# Fitting a nanobody to an acidobacterial phosphatase domain

A glutamate sat on a strand just past the target's N terminus, placing a negative charge beside a patch of small, mostly nonpolar residues. That target was a phosphotyrosine protein phosphatase I domain-containing protein from an Acidobacteriota bacterium, and the binder was a nanobody. All structures and shifts in binding here were predicted computationally, and none was confirmed by measurement.

Target: MKEILFLCQHGGAKSVIAASHFNRVAAERGLPFVATAAAAEDPYDTVPAPVADYLHREGTDVRELTPHHVAPEEIETAARIITIGCDLSGAHERWDDVPAASEDLEGSVVAIRRHVERLAEDLDGDR

Starting nanobody: DVQLQASGGGSVQAGGSLRLSCVASQNGVRIYERGWYRQVPGSQRERVALITDRRTDYAGSVEGRFTISRDNAKNSIYLQMNNLKPEDSAVYYCRALTVFEYWGQGTQVTVSS

Backbone model:
Amino acid sequence: MKEILFLCQHGGAKSVIAASHFNRVAAERGLPFVATAAAAEDPYDTVPAPVADYLHREGTDVRELTPHHVAPEEIETAARIITIGCDLSGAHERWDDVPAASEDLEGSVVAIRRHVERLAEDLDGDR
Amino acid sequence: DVQLQASGGGSVQAGGSLRLSCVASQNGVRIYERGWYRQVPGSQRERVALITDRRTDYAGSVEGRFTISRDNAKNSIYLQMNNLKPEDSAVYYCRALTVFEYWGQGTQVTVSS
């Protein structure tokens, strides 16, 4: 599988939502891609409860998972690196129009889902 | 967190077989992909075999000789390695992808002529 790396500042909210949604879409459509999340800056100790609750309602349990700072190997192996409200030198794409999940979780989810759908359509056309 | 425990490495003569195992130590977390990678000192870690709900995938150098499998009840994956060659000697790592990436510790495979 080719890998998509989503980064946000702390690796526990926007990037986790994006990776979860992308993996569902990719599995449903049979796309040869899998996504992971990481922090571009200091990672949270856990996925914040509102985010974990949202993902649990969608069937993804992340409550026991610990965000981590992005590793150099993750950067080197990713086919696409996407930053969400954070910076990484060499990122392939930036999603700068996603509100902070701590301030507007619903708006964050809506924006991420639209970006993920567009990304999945682009990747489907690139096979 | 997902903790991965790899085992089953060892020494074998060329043409022999080994079976690697990797158990994940948690429940309820969706794992989208599991796999085996290997690394020789001084080289990058390379993909050996992957398994998802829908497919398996192999590096060309091992196709037909290696088989990845899983046992969901034991939360485990396996790598059956047949017709081993000296170039298969490496440290083998298991990996699991949830929304985060997890690695197990390596297990050494040594194939002698």

Numbering runs sequentially along each chain, without an antibody scheme. Each mutant was built on and compared with the reference, the best design up to that point.

## The CDR3 tip and the surrounding loops

The V29K+V99I mutant's predicted grip on the target was looser than the starting design's. The binder's Val29, in CDR1, had rested against the target's Leu65. Its Val99, in CDR3, had touched the target's Ala19 and Ser20 and shared a backbone hydrogen bond with Ala37. The mutant could not be placed reliably, so neither change could be singled out.

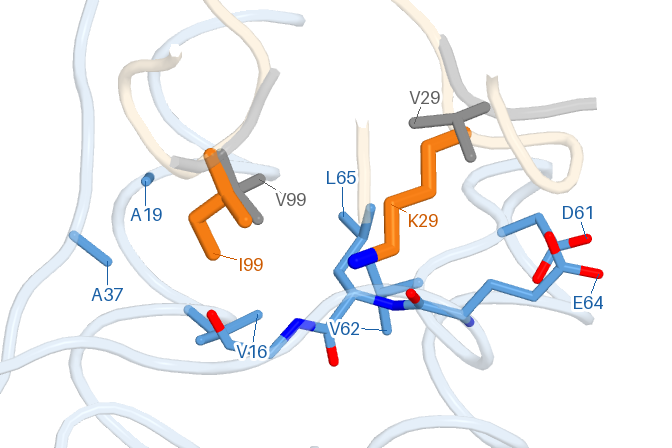
V29K+V99I overlaid on the reference pose near target Ala19, Ala37 and Leu65, with old side chains gray, new ones orange and target residues blue. Here and below, any dashes link polar atoms that lie close in one sampled model; the text counts only contacts that most of the models share.

For N27E+R54N+F100L, the predicted outcome was a loss of affinity. The binder's Asn27 had made no lasting contact, but its Arg54 had hydrogen-bonded to the backbone of target Ala27. Its Phe100 had nestled among the target's Val16, Ala37 and the loop from Leu65 to His68. Leucine may have covered that surface less well, though the mutant's pose was too uncertain to tell.

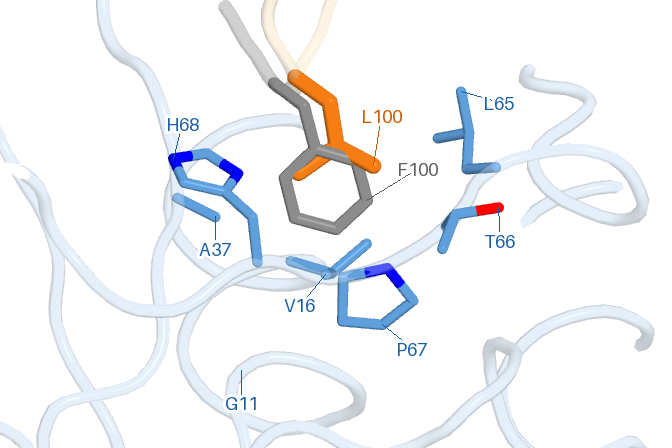
F100L beside target Val16, Ala37, Leu65 and His68.

In the V29Y+L50F+R55K mutant, modelled recognition of the target was poorer. Tyrosine replaced the compact valine beside target Leu65, while the binder's Leu50 and Arg55, both in CDR2, had only grazed target Met1. Added aromatic bulk may have been hard to accommodate, but no dependable pose emerged.

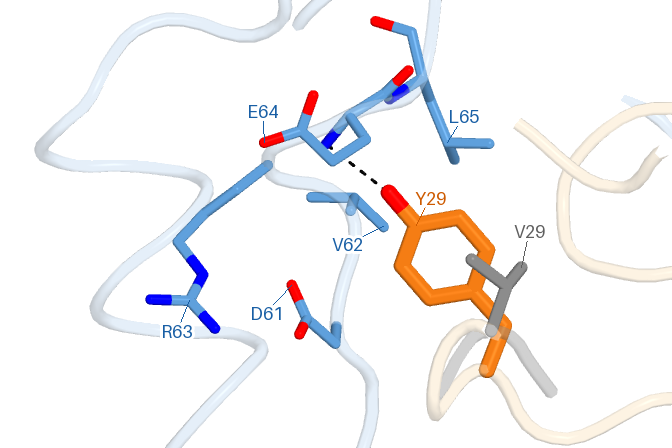
V29Y beside the target's Asp61 to Leu65 stretch.

Per the model, V99I alone lowered affinity for the target. Isoleucine added just one carbon to the side chain facing target Ala19 and Ser20, yet the binding mode became uncertain. The contacts did not explain why.

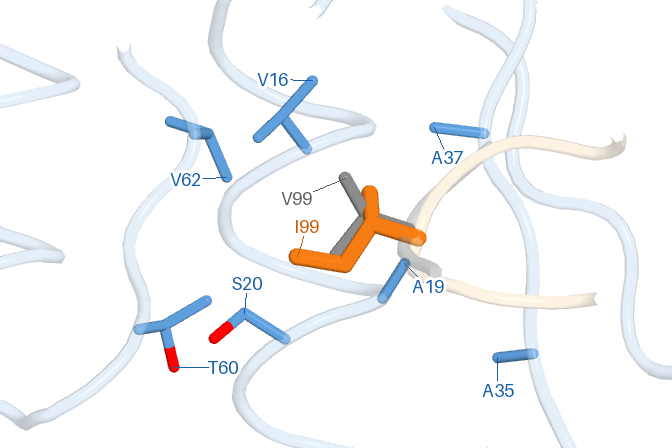
V99I among target Val16, Ala19, Ser20 and Ala37.

## The acidic patch

With V99I+E101R, predicted binding went up sharply, and this mutant became the reference. The binder's Glu101 had sat close to the target's Glu3 and Glu74, like charge against like. Arg101 instead formed a salt bridge with Glu3, leaned on Glu74 and hydrogen-bonded to Thr77. The binder's Ile99 lay against target Val16 and Ser20 and kept the backbone bond to Ala37.

Since V99I alone had fared worse, the charge reversal made the difference here, most likely by turning repulsion into attraction. Whether isoleucine helped alongside it remained unknown.

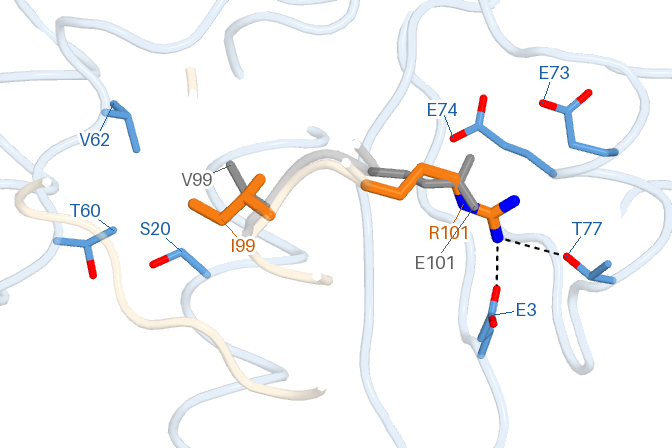
V99I+E101R with target Glu3, Ser20, Glu74 and Thr77.

Edited by Y32P+R95G+Y102F, the binder was expected to bind far less strongly. Its Tyr32 had covered the target's Asn23 and Val34, its Arg95 had made a salt bridge with target Glu3, and its Tyr102 had only brushed target Leu65. No trustworthy pose remained. Losing the ring or the charge could have been responsible, as could the way proline and glycine alter backbone freedom.

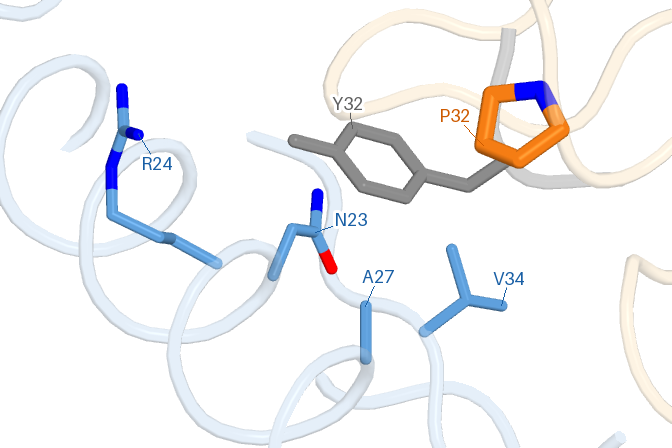
Y32P overlaid on the reference pose near target Asn23, Arg24, Ala27 and Val34.

## The Val34 strand and the N terminus

The G28E+V29P+Y32Q mutant had a looser computed grip on the target. The binder's Glu28 and Pro29 made no lasting contacts, giving up a light touch on target Asp61 and the packing against Leu65. Its Gln32 merely skimmed target Val34. The binder's Arg30 gained a salt bridge with target Asp61, but that apparently could not offset the lost packing and hydrogen bonds.

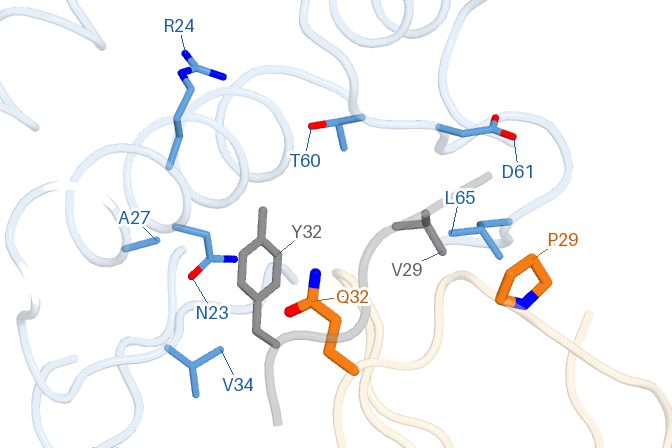
V29P and Y32Q with target Asn23, Val34, Asp61 and Leu65.

The prediction for R54Y+L97I+T98I was a loss of affinity. The binder's position 54 moved its contact from target Gly30 to Ala27, and position 97 traded target Glu3 for Thr36 while keeping Val34. Its Ile98 gained a backbone hydrogen bond to target Asn23. Meanwhile the binder's Val29 left target Leu65, and its Glu33 lost a hydrogen bond to the backbone of target Met1, so the new contacts seemed to come at the expense of old ones.

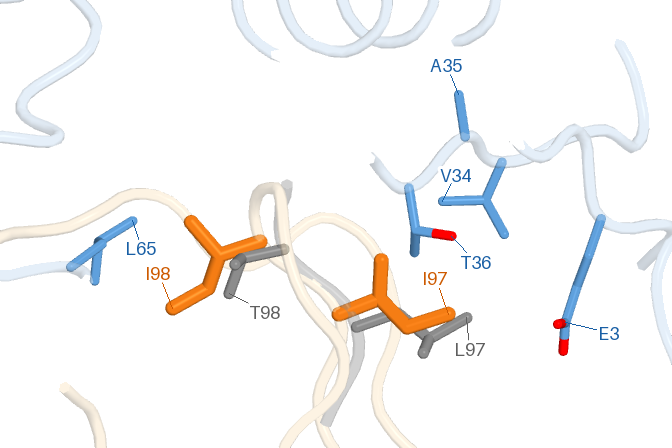
L97I and T98I with target Glu3, Val34, Ala35 and Thr36.

In the E33M+Y58L mutant, predicted recognition was far poorer, and the pose was unreliable. The binder's Tyr58 had no persistent contact to lose. Its Glu33, in CDR1, had bonded to the backbone of target Met1, although it also lay near the like-charged Glu3.

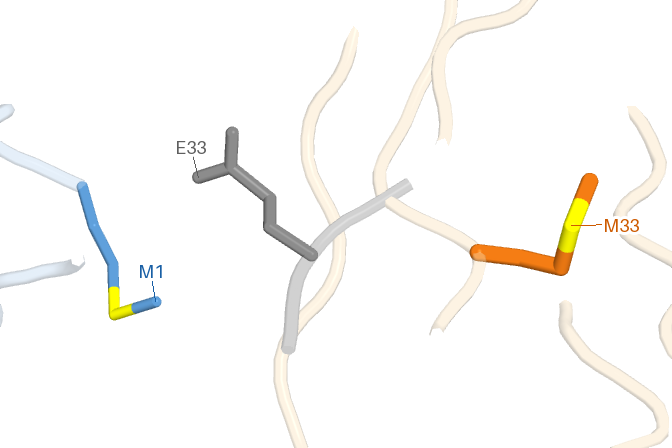
E33M overlaid on the reference pose beside target Met1.

According to the model, E33M alone greatly lowered affinity, again leaving no clear pose. The loss therefore did not require Y58L. Methionine removed a possible repulsion with target Glu3, but it could not match a carboxylate as a hydrogen-bond acceptor, which probably mattered more.

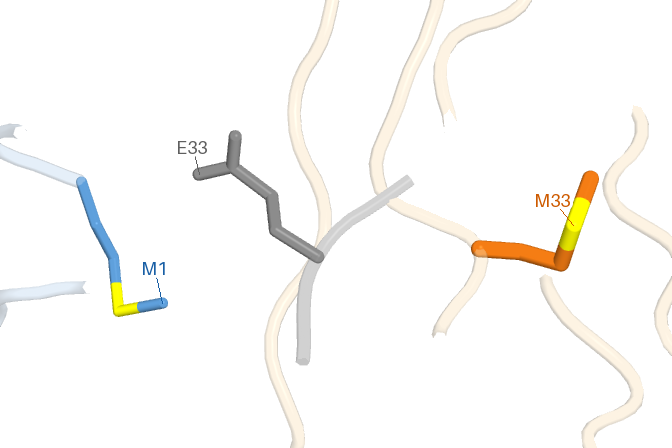
The single E33M change overlaid on the reference pose at target Met1.

## The helix face at Asn23

With Y32L, computed binding went down. The binder's Leu32 still touched target Asn23 and Val34, as tyrosine had. Elsewhere, its Arg54 left target Gly30 and its Leu97 left Glu3, while its Arg101 gained contact with Thr36. These shifts offered no clear explanation, though leucine may have covered the site less fully than a flat ring.

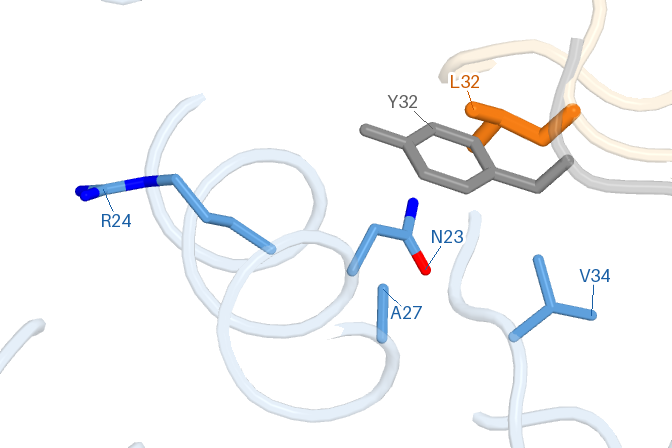
Y32L facing target Asn23, Arg24, Ala27 and Val34.

Given Y32W, the binder was predicted to bind more strongly, and this became the reference. Tryptophan kept the contacts with target Asn23 and Val34 and extended along the helix to Arg24 and Ala27. The binder's Glu33 also settled against target Met1, and its Leu97 against Thr36. Together with the leucine result, this suggested a surface that rewarded a broad aromatic side chain.

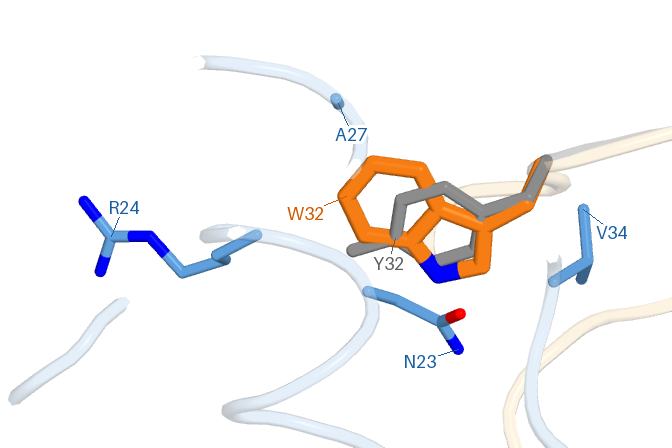
Y32W facing target Asn23, Arg24, Ala27 and Val34.

## Met1, the strand and the Leu65 loop

On this reference, the E33M mutant's modelled grip was far looser. The binder's Glu33 had both lain against target Met1 and bonded to its backbone, and without it the complex could not be placed reliably. Tryptophan next door had evidently not made the glutamate dispensable.

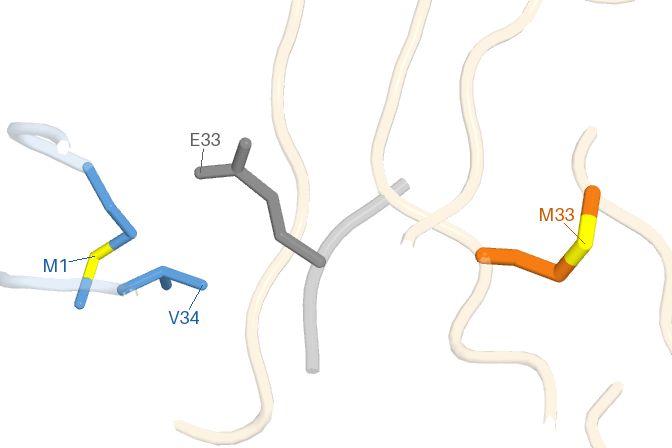
E33M overlaid on the reference pose near target Met1 and Val34.

For L97N, the computed outcome was a loss of affinity. The binder's Leu97 had spanned the target's Glu3, Val34 and Thr36, whereas asparagine reached only Thr36. The binder's Trp32 also lost target Val34, and its Glu33 lost the bond to Met1. A small polar amide seemed a poor substitute for leucine's nonpolar surface against these strands.

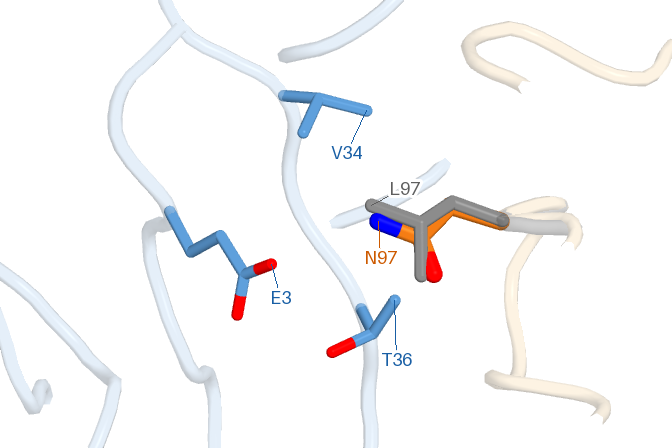
L97N over target Glu3, Val34 and Thr36.

In the I99H+F100H mutant, predicted recognition was much poorer. The binder's His99 gained a hydrogen bond to target Ser20, and its His100 one to the backbone of Ala37. However, neither retained contact with target Val16, and His100 also gave up packing against Ala37, Thr66 and Pro67. The new polar bonds apparently did not repay the lost hydrophobic contact, though the blame could not be divided between the changes.

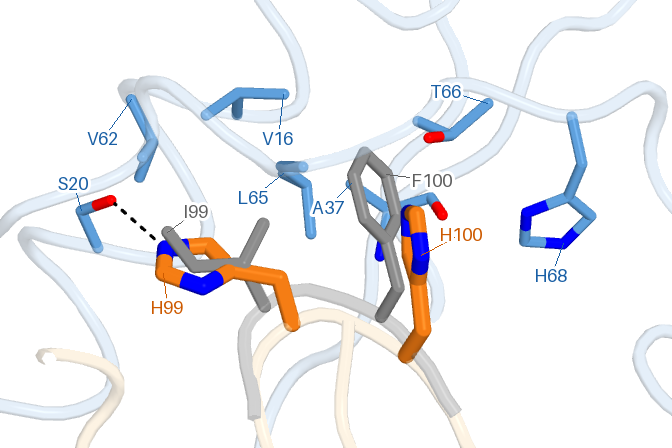
I99H+F100H among target Val16, Ser20, Ala37, Leu65 and His68.

## CDR2 and the flanks of CDR3

Per the model, R55G+T98S+R101K boosted affinity, and the mutant became the reference. The binder's Lys101 kept the salt bridge to target Glu3 and the hydrogen bond to Thr77, and exchanged contact with Glu74 for a salt bridge to Glu73. Its Ser98 touched the target as lightly as threonine had.

The binder's Gly55 gave up arginine's contacts with target Gly30 and Pro32, but its Arg54 took over the bond to the Gly30 backbone, releasing Ala27. The added salt bridge was a plausible source of the gain, although none of these changes was tested alone.

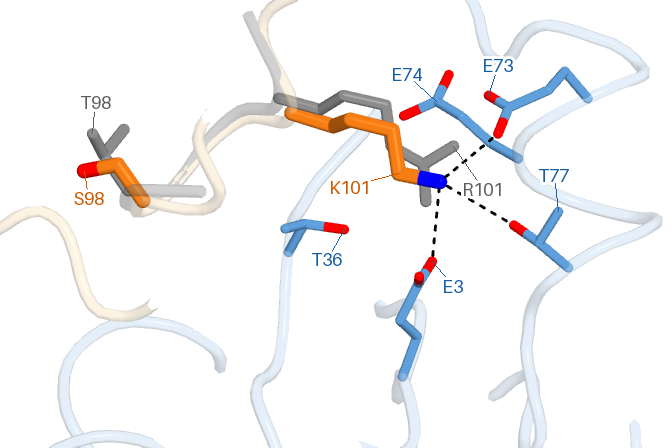
T98S and R101K with target Glu3, Thr36, Glu73 and Thr77.

With R54N+F100I, expected binding went down. The binder's Asn54 lost arginine's hold on target Met1 and Gly30. Its Ile100 touched target Leu65 and His68 but missed Val16, Ala37, Thr66 and Pro67. Both replacements were smaller, and either could have left too much surface uncovered.

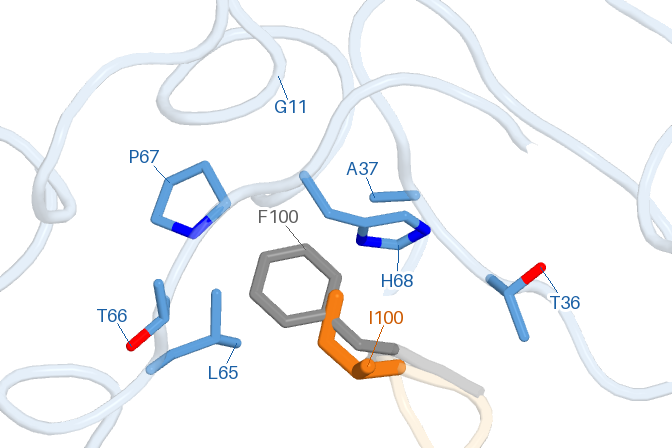
F100I beside target Ala37 and the Leu65 to His68 loop.

Edited by T52D+Y102H, the binder was predicted to bind less strongly. Its Asp52 still met target Met1, and its His102 still only brushed Leu65, so the local contacts explained little. The visible loss was at the binder's framework residue Asp1, which left target Leu65 and lost its hydrogen bonds to Thr66.

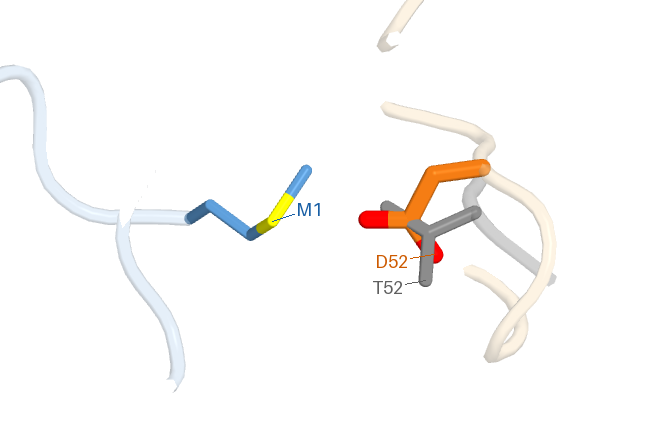
T52D beside target Met1.

## What the target wants

The best design overall carried Y32W+R55G+T98S+V99I+E101K relative to the start. It was predicted to bind far better, with a confidently modelled interface.

Final nanobody: DVQLQASGGGSVQAGGSLRLSCVASQNGVRIWERGWYRQVPGSQRERVALITDRGTDYAGSVEGRFTISRDNAKNSIYLQMNNLKPEDSAVYYCRALSIFKYWGQGTQVTVSS

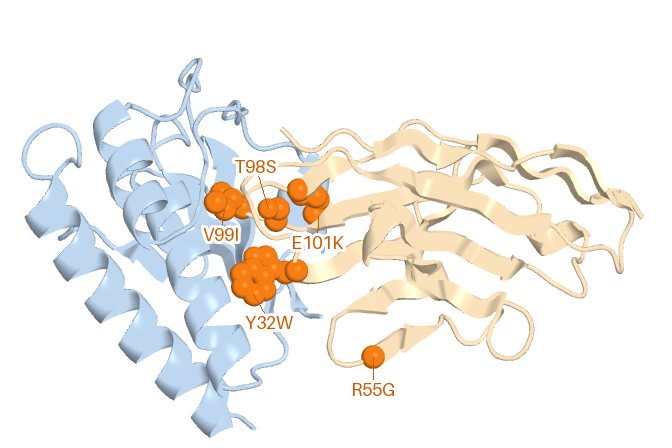
The final complex, with the target pale blue, the binder pale orange and side chains that differ from the start as orange spheres.

The predictions favored positive charge facing the target's acidic patch: lysine or arginine at binder position 101, with Arg95 also pairing with target Glu3. They favored tryptophan at binder position 32 against the Asn23 helix, and leucine at 97 across the Val34 strand. At the CDR3 tip, the design kept an aliphatic residue at 99, backbone-bonded to target Ala37, and Phe100 between target Val16 and the Leu65 loop. The binder's Asp1, Val29 and Arg54 held the edges.

The predictions argued against an acid at binder position 101, but also against replacing its Glu33 with methionine, despite the nearby negative charge. Smaller side chains at 32 and asparagine at 97 fared worse. So did every mutant that replaced Phe100, although each carried other changes too. Above all, the models disfavored trading broad nonpolar contact for scattered new polar bonds.